The target is a response regulator from Pontibacter, or possibly one domain of it.

Target sequence: MKKKILLIDDDSTYIYILKQLLKKHDEVGEIVTAESGSEALGILKSDFEMCQMPVVIISDIEMPVMNGILFLRELESLKLVDHRITKIVLNSNNSRYDDMDWSVESPDIVYFQKPLNFKKILLILSDQH

The starting design is a 63-residue minibinder: MTPEEIVQLGINLIRWVRAGAPPEKARAKVRFLERALERLKADPRRLGRLELAIEVVEQILAN

A model of the two together, with the target as the first chain:
Amino acid sequence: MKKKILLIDDDSTYIYILKQLLKKHDEVGEIVTAESGSEALGILKSDFEMCQMPVVIISDIEMPVMNGILFLRELESLKLVDHRITKIVLNSNNSRYDDMDWSVESPDIVYFQKPLNFKKILLILSDQH
Amino acid sequence: MTPEEIVQLGINLIRWVRAGAPPEKARAKVRFLERALERLKADPRRLGRLELAIEVVEQILAN
């Protein structure tokens, strides 16, 4: 079954390029994009109601208004995500996040420094723990 | 050439190889872009965009 992916990032140039890399993977199906945490929450609330939740969410951390950390906390508060089904990936250009303990924010969070190159995409799409 | 213009060359190259560019000519442009990475080292956002664009082109050409 093809994997639905939600990409959340206000850098439309980066998102365009990343989509080209993701499309090279046969297991990738629908790719939905959002330019903000607020837009993403709207999408996820609808997807939750329609039982069409993505299996991967990839979010930038530094975004205006609702950053990726606040977005994640709101997801958890609203109980929109079943971590047995949906993997959450955070990414950033800012190296200050490289050393953070993301497990304190939510179980099973994966973090990568940008860019999400081919090797990182393979890890993200893997079912391995 | 500005950092933004360099990134745009990467994007244009993606479009060209998707449209069937001759591989040897596309690889020559990849080599130019790889050298241009040095000019973006102080700009992580644009560096990341170009690095990823080069990766995309290489993946398309490998098929």

The site on the target combines helical residues, including T13, Y14, I17, L18, Q20, L21, K24 and F118, with loop residues such as D11, N93 and P115. The binder meets it mainly with helix 3, helped by helix 1, and the starting design is the first lead. All structures and outcomes here are computed predictions, untested by experiment.

## Trial 1

Carrying E to F at position 55, the binder is probably much weaker than the current lead. Its E55 rests against the target's L21 and F118, but with F55 no reliable pose emerges. Although those neighbours are hydrophobic, a rigid ring may be too bulky here.

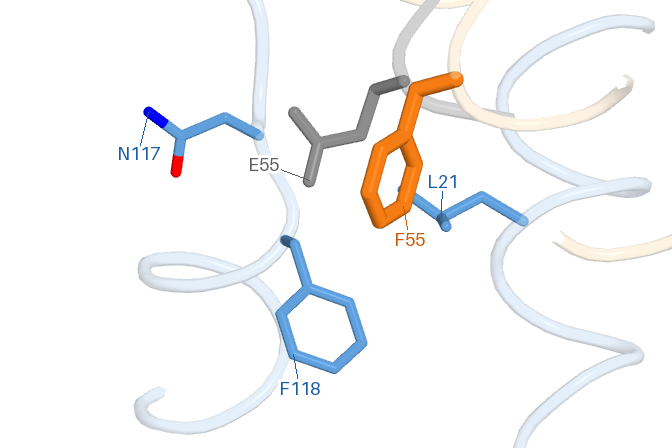
E to F at position 55 near target L21, N117 and F118, with the old side chain gray, the new one orange and target residues blue. Only one of the repeated predictions is pictured each time, with dashes for its possible hydrogen bonds; the description keeps to bonds found in a majority of the models.

## Trial 2

R to M at position 49 versus the current lead: predicted weaker. The binder's R49 forms a salt bridge with target D11 and lies against T13 and Y14. Uncharged methionine keeps only T13, and binder E55 also leaves target L21. Losing the charge pair is a likely cause.

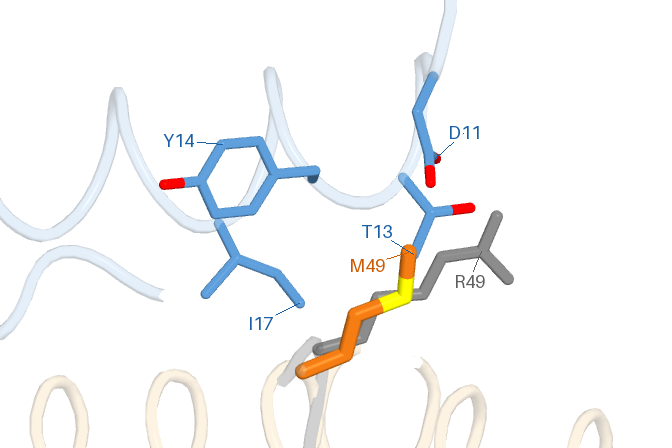
R to M at position 49, with target D11, T13, Y14 and I17.

## Trial 3

Set against the current lead, the variant with R to I at position 45 shows inferior predicted binding. The binder's R45 also pairs with target D11, whereas the short, nonpolar isoleucine touches N93 instead. Binder R49 and E55 lose target Y14 and L21, respectively, suggesting that the salt bridge helps seat the whole helix.

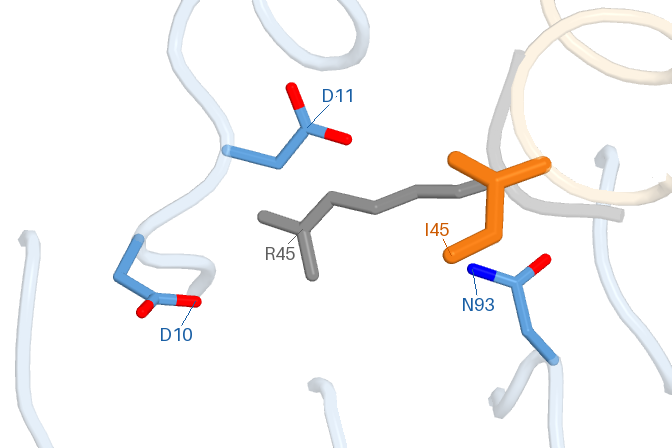
R to I at position 45, with target D10, D11 and N93.

## Trial 4

The model says P to L at position 44, with E to L at position 51, greatly weakens the interface. The original helix 3 residues only graze target N93 and P115, respectively, yet the variant has no dependable pose. Such light contacts do not explain the loss, and neither swap is tested alone.

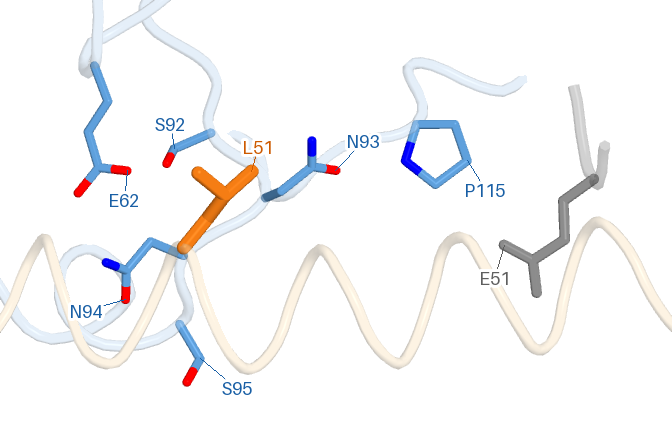
E to L at position 51, laid onto the earlier design's pose, with target residues including N93 and P115.

## Trial 5

With E to D at position 55, predicted binding is far stronger than in the current lead. The binder's D55 gives up target L21, keeps F118, and gains contact with N117 and a hydrogen bond to the F118 backbone. One carbon shorter, aspartate seems to place the same charge where it can accept that bond. This variant becomes the current lead.

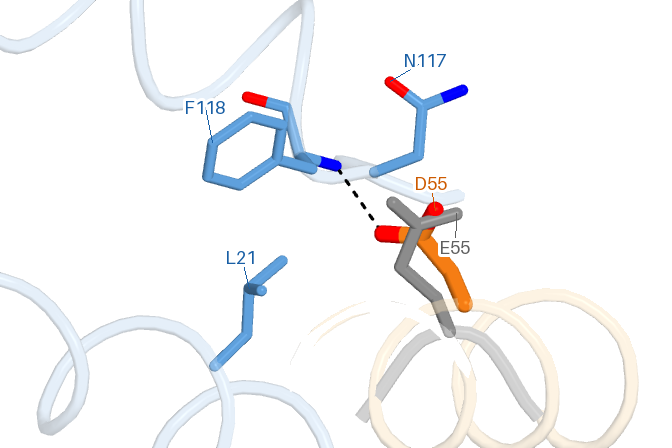
E to D at position 55, with target L21, N117 and F118.

## Trial 6

Carrying L to F at position 52, the binder is probably far weaker than the current lead. Its L52 nestles among the target's Y14, I17, L18 and P115, while F52 yields no trustworthy pose. Both are hydrophobic, so the pocket appears to select for size and shape.

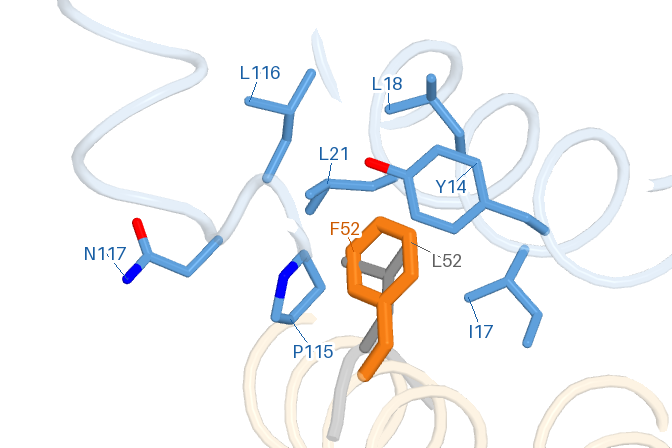
L to F at position 52, with target residues including Y14, I17, L18 and P115.

## Trial 7

A to N at position 53, plus V to A at position 56, versus the current lead: predicted much weaker. The binder's A53 sits against target I17, and its V56 against Q20 and L21. The variant finds no settled pose. A larger polar group beside I17, less cover for L21, or both could be responsible.

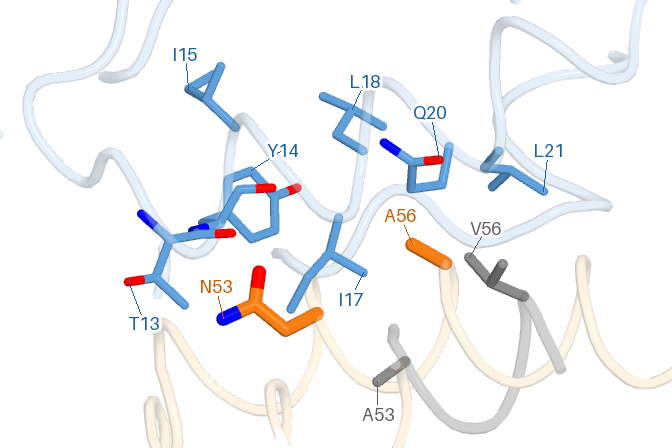
A to N at position 53 and V to A at position 56, laid onto the earlier design's pose, with target residues including I17, Q20 and L21.

## Trial 8

Set against the current lead, the variant with N to D at position 12 is about equal in predicted binding. Neither side chain on helix 1 makes lasting contact with the target, which may be why the added charge is tolerated. Binder D55 and V56 lose packing against target F118 and Q20, respectively, at no evident cost. The swap is not kept.

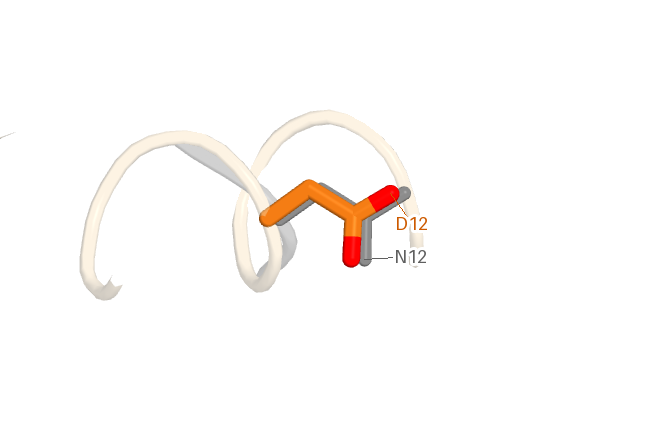
N to D at position 12, with no target residue close enough to draw.

## Trial 9

The model says R to K at position 45, with R to M at position 49, severely weakens the interface. Both binder arginines pair with target D11, and without them no convincing pose forms. Lysine keeps a positive charge but lacks arginine's broad hydrogen-bonding head. Since methionine at 49 already hurt an earlier lead, lysine's share is uncertain.

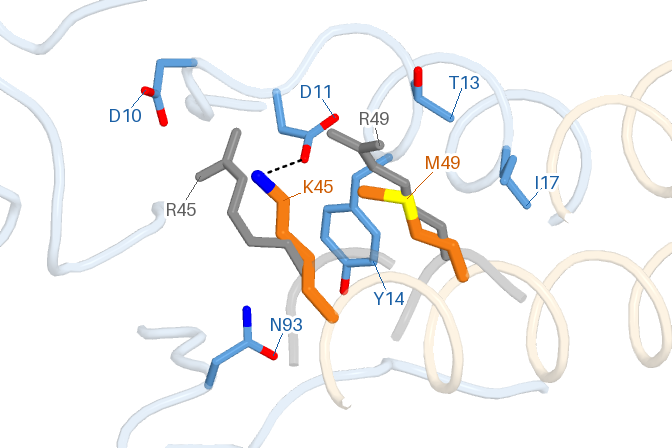
R to K at position 45 and R to M at position 49, with target residues including D10, D11, T13 and Y14.

## Trial 10

With R to Y at position 45, predicted binding is far weaker than in the current lead. Tyrosine trades the salt bridge to target D11 for a hydrogen bond and reaches Y14, N93, K114 and P115. Binder I11 gains target T13, but binder R49, L52 and D55 lose target T13, L18 and N117, respectively. The new packing apparently cannot repay the lost charge and disturbed seating.

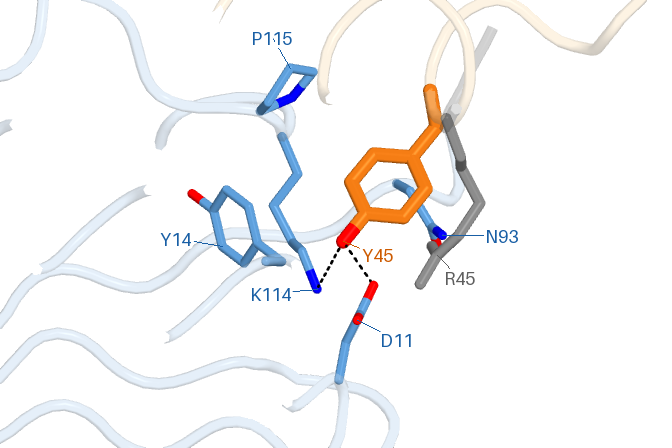
R to Y at position 45, with the old binder laid onto the new pose, near target D11, Y14, N93, K114 and P115.

## Trial 11

Carrying R to K at position 15 and R to Q at position 18, the binder is probably stronger than the current lead. On helix 1, K15 brushes target Y16 as arginine did, and Q18 preserves the hydrogen bond to target Q20. These unchanged contacts do not explain the gain, and neither swap can take sole credit. Both enter the current lead.

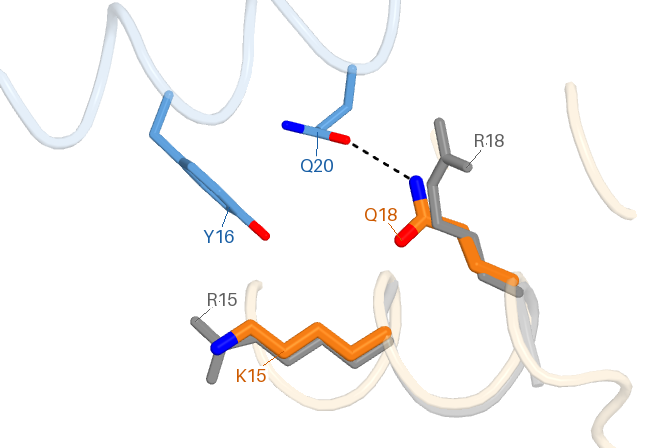
R to K at position 15 and R to Q at position 18, with target Y16 and Q20.

## Trial 12

Q to F at position 18, plus E to R at position 51, versus the current lead: predicted weaker. The binder's F18 cannot hydrogen-bond to target Q20 and only skims it. Its R51 still touches target P115, but its L52 no longer does. Either loss, or the charge reversal, could matter.

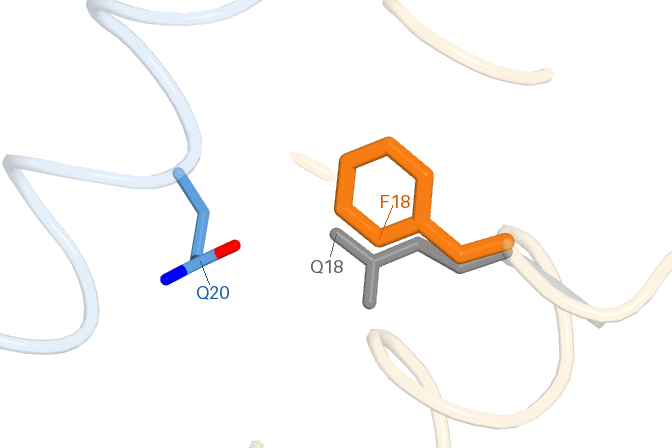
Q to F at position 18, with target Q20.

## Trial 13

Set against the current lead, the variant with R to Q at position 49 and L to T at position 52 shows far inferior predicted binding. Binder Q49 keeps target T13 and Y14, but its link to D11 is now only a hydrogen bond. Binder T52 keeps target I17 and hydrogen-bonds to the L116 backbone, while losing Y14, L18 and P115. Together, these polar bonds seem poor substitutes for a charge pair and a filled pocket.

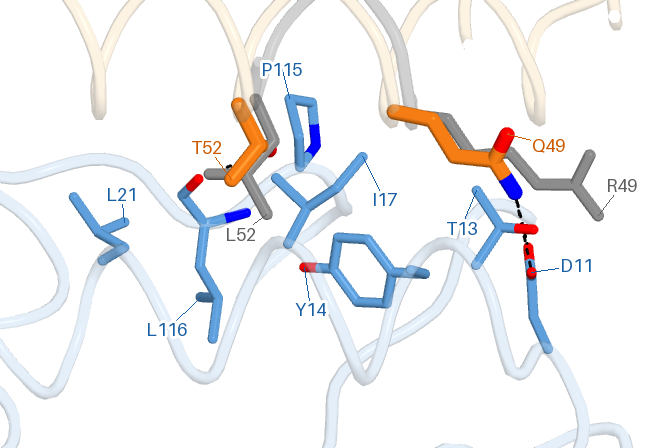
R to Q at position 49 and L to T at position 52, with target residues including D11, Y14, I17, P115 and L116.

## Trial 14

The model says P to G at position 44, with I to V at position 60, greatly weakens the interface. In the current lead, binder P44 rests on target N93. Glycine loses that contact, and neighbouring R45 loses its salt bridge to target D11. Binder V60 touches target K24 as isoleucine did. A floppier backbone beside R45 is a plausible cause, though neither swap is isolated.

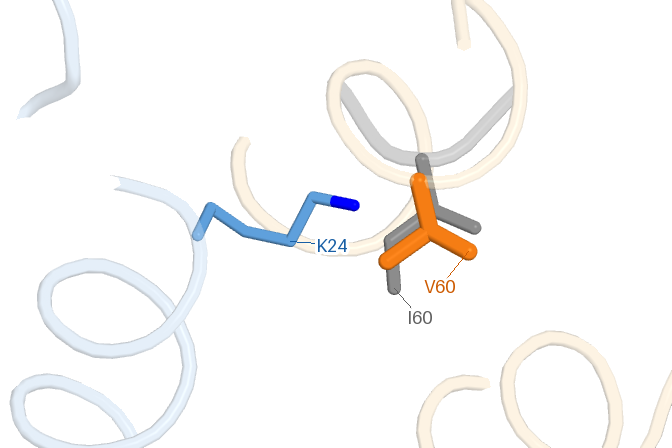
I to V at position 60, with target K24.

## Trial 15

With E to M at position 51 and I to Q at position 60, predicted binding is about as strong as in the current lead. Binder M51 retains target P115, Q60 makes only glancing contact with target K24, and binder L52 exchanges target P115 for L21. Both positions seem to allow some variety, unless the effects cancel. Neither swap is kept.

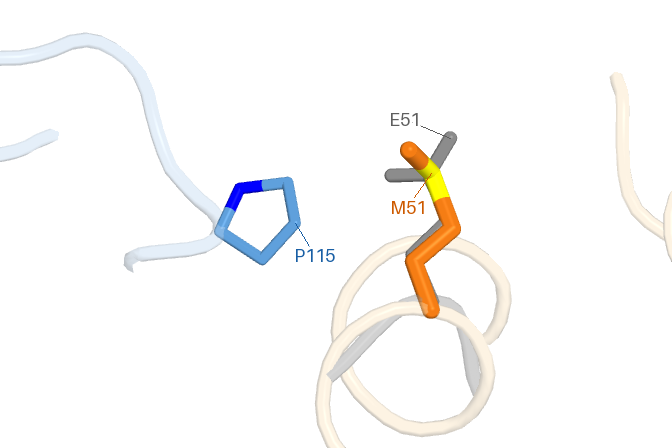
E to M at position 51, with target P115.

## Trial 16

Carrying K to H at position 15 and E to D at position 51, the binder is probably much weaker than the current lead. Its H15 gains a hydrogen bond to target Y16, which lysine only brushed, and its D51 still meets target P115. The contacts do not account for the drop. Aspartate's lower helix propensity might contribute, but the swaps are not separated.

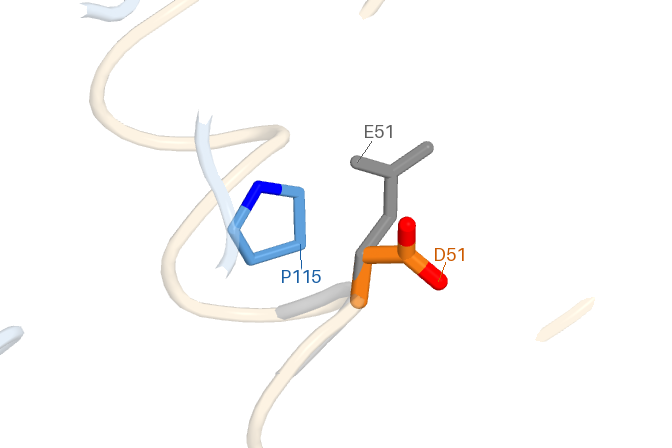
E to D at position 51, with target P115.

## The final design

The best design is the trial 11 variant, with R to K at position 15, R to Q at position 18 and E to D at position 55. Its modelled interface is confident, and it is predicted to bind far better than the start.

Final sequence: MTPEEIVQLGINLIKWVQAGAPPEKARAKVRFLERALERLKADPRRLGRLELAIDVVEQILAN

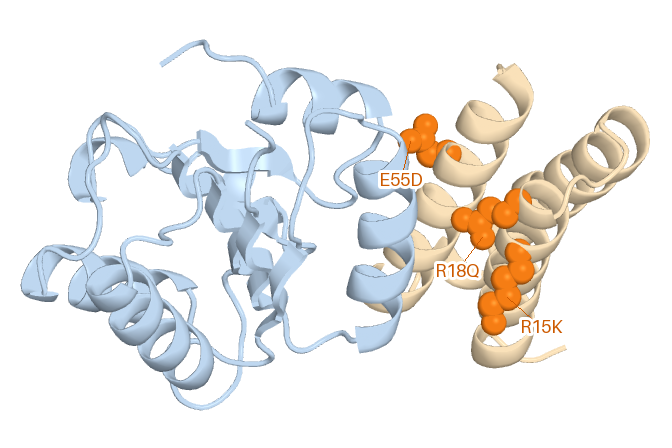
The final complex, with the target pale blue, the binder pale orange and side chains that differ from the start as orange spheres.

## What the target wants

The predictions favor an interface carried by binder helix 3. Arginines at 45 and 49 pair with target D11, with R45 also reaching D10. Leucine at 52 fills the pocket of target Y14, I17, L18 and P115, and a short aspartate at 55 hydrogen-bonds to the target's F118 backbone.

Evidence from paired swaps is less certain. It favors keeping proline at 44, alanine at 53 and valine at 56, and combining lysine at 15 with glutamine at 18, which hydrogen-bonds to target Q20.

The predictions argue against removing the charge at 45 or 49 and against aromatic rings at 45, 52 or 55. A new hydrogen bond is no guarantee of better modelled binding, particularly when it comes at the cost of a salt bridge or hydrophobic packing.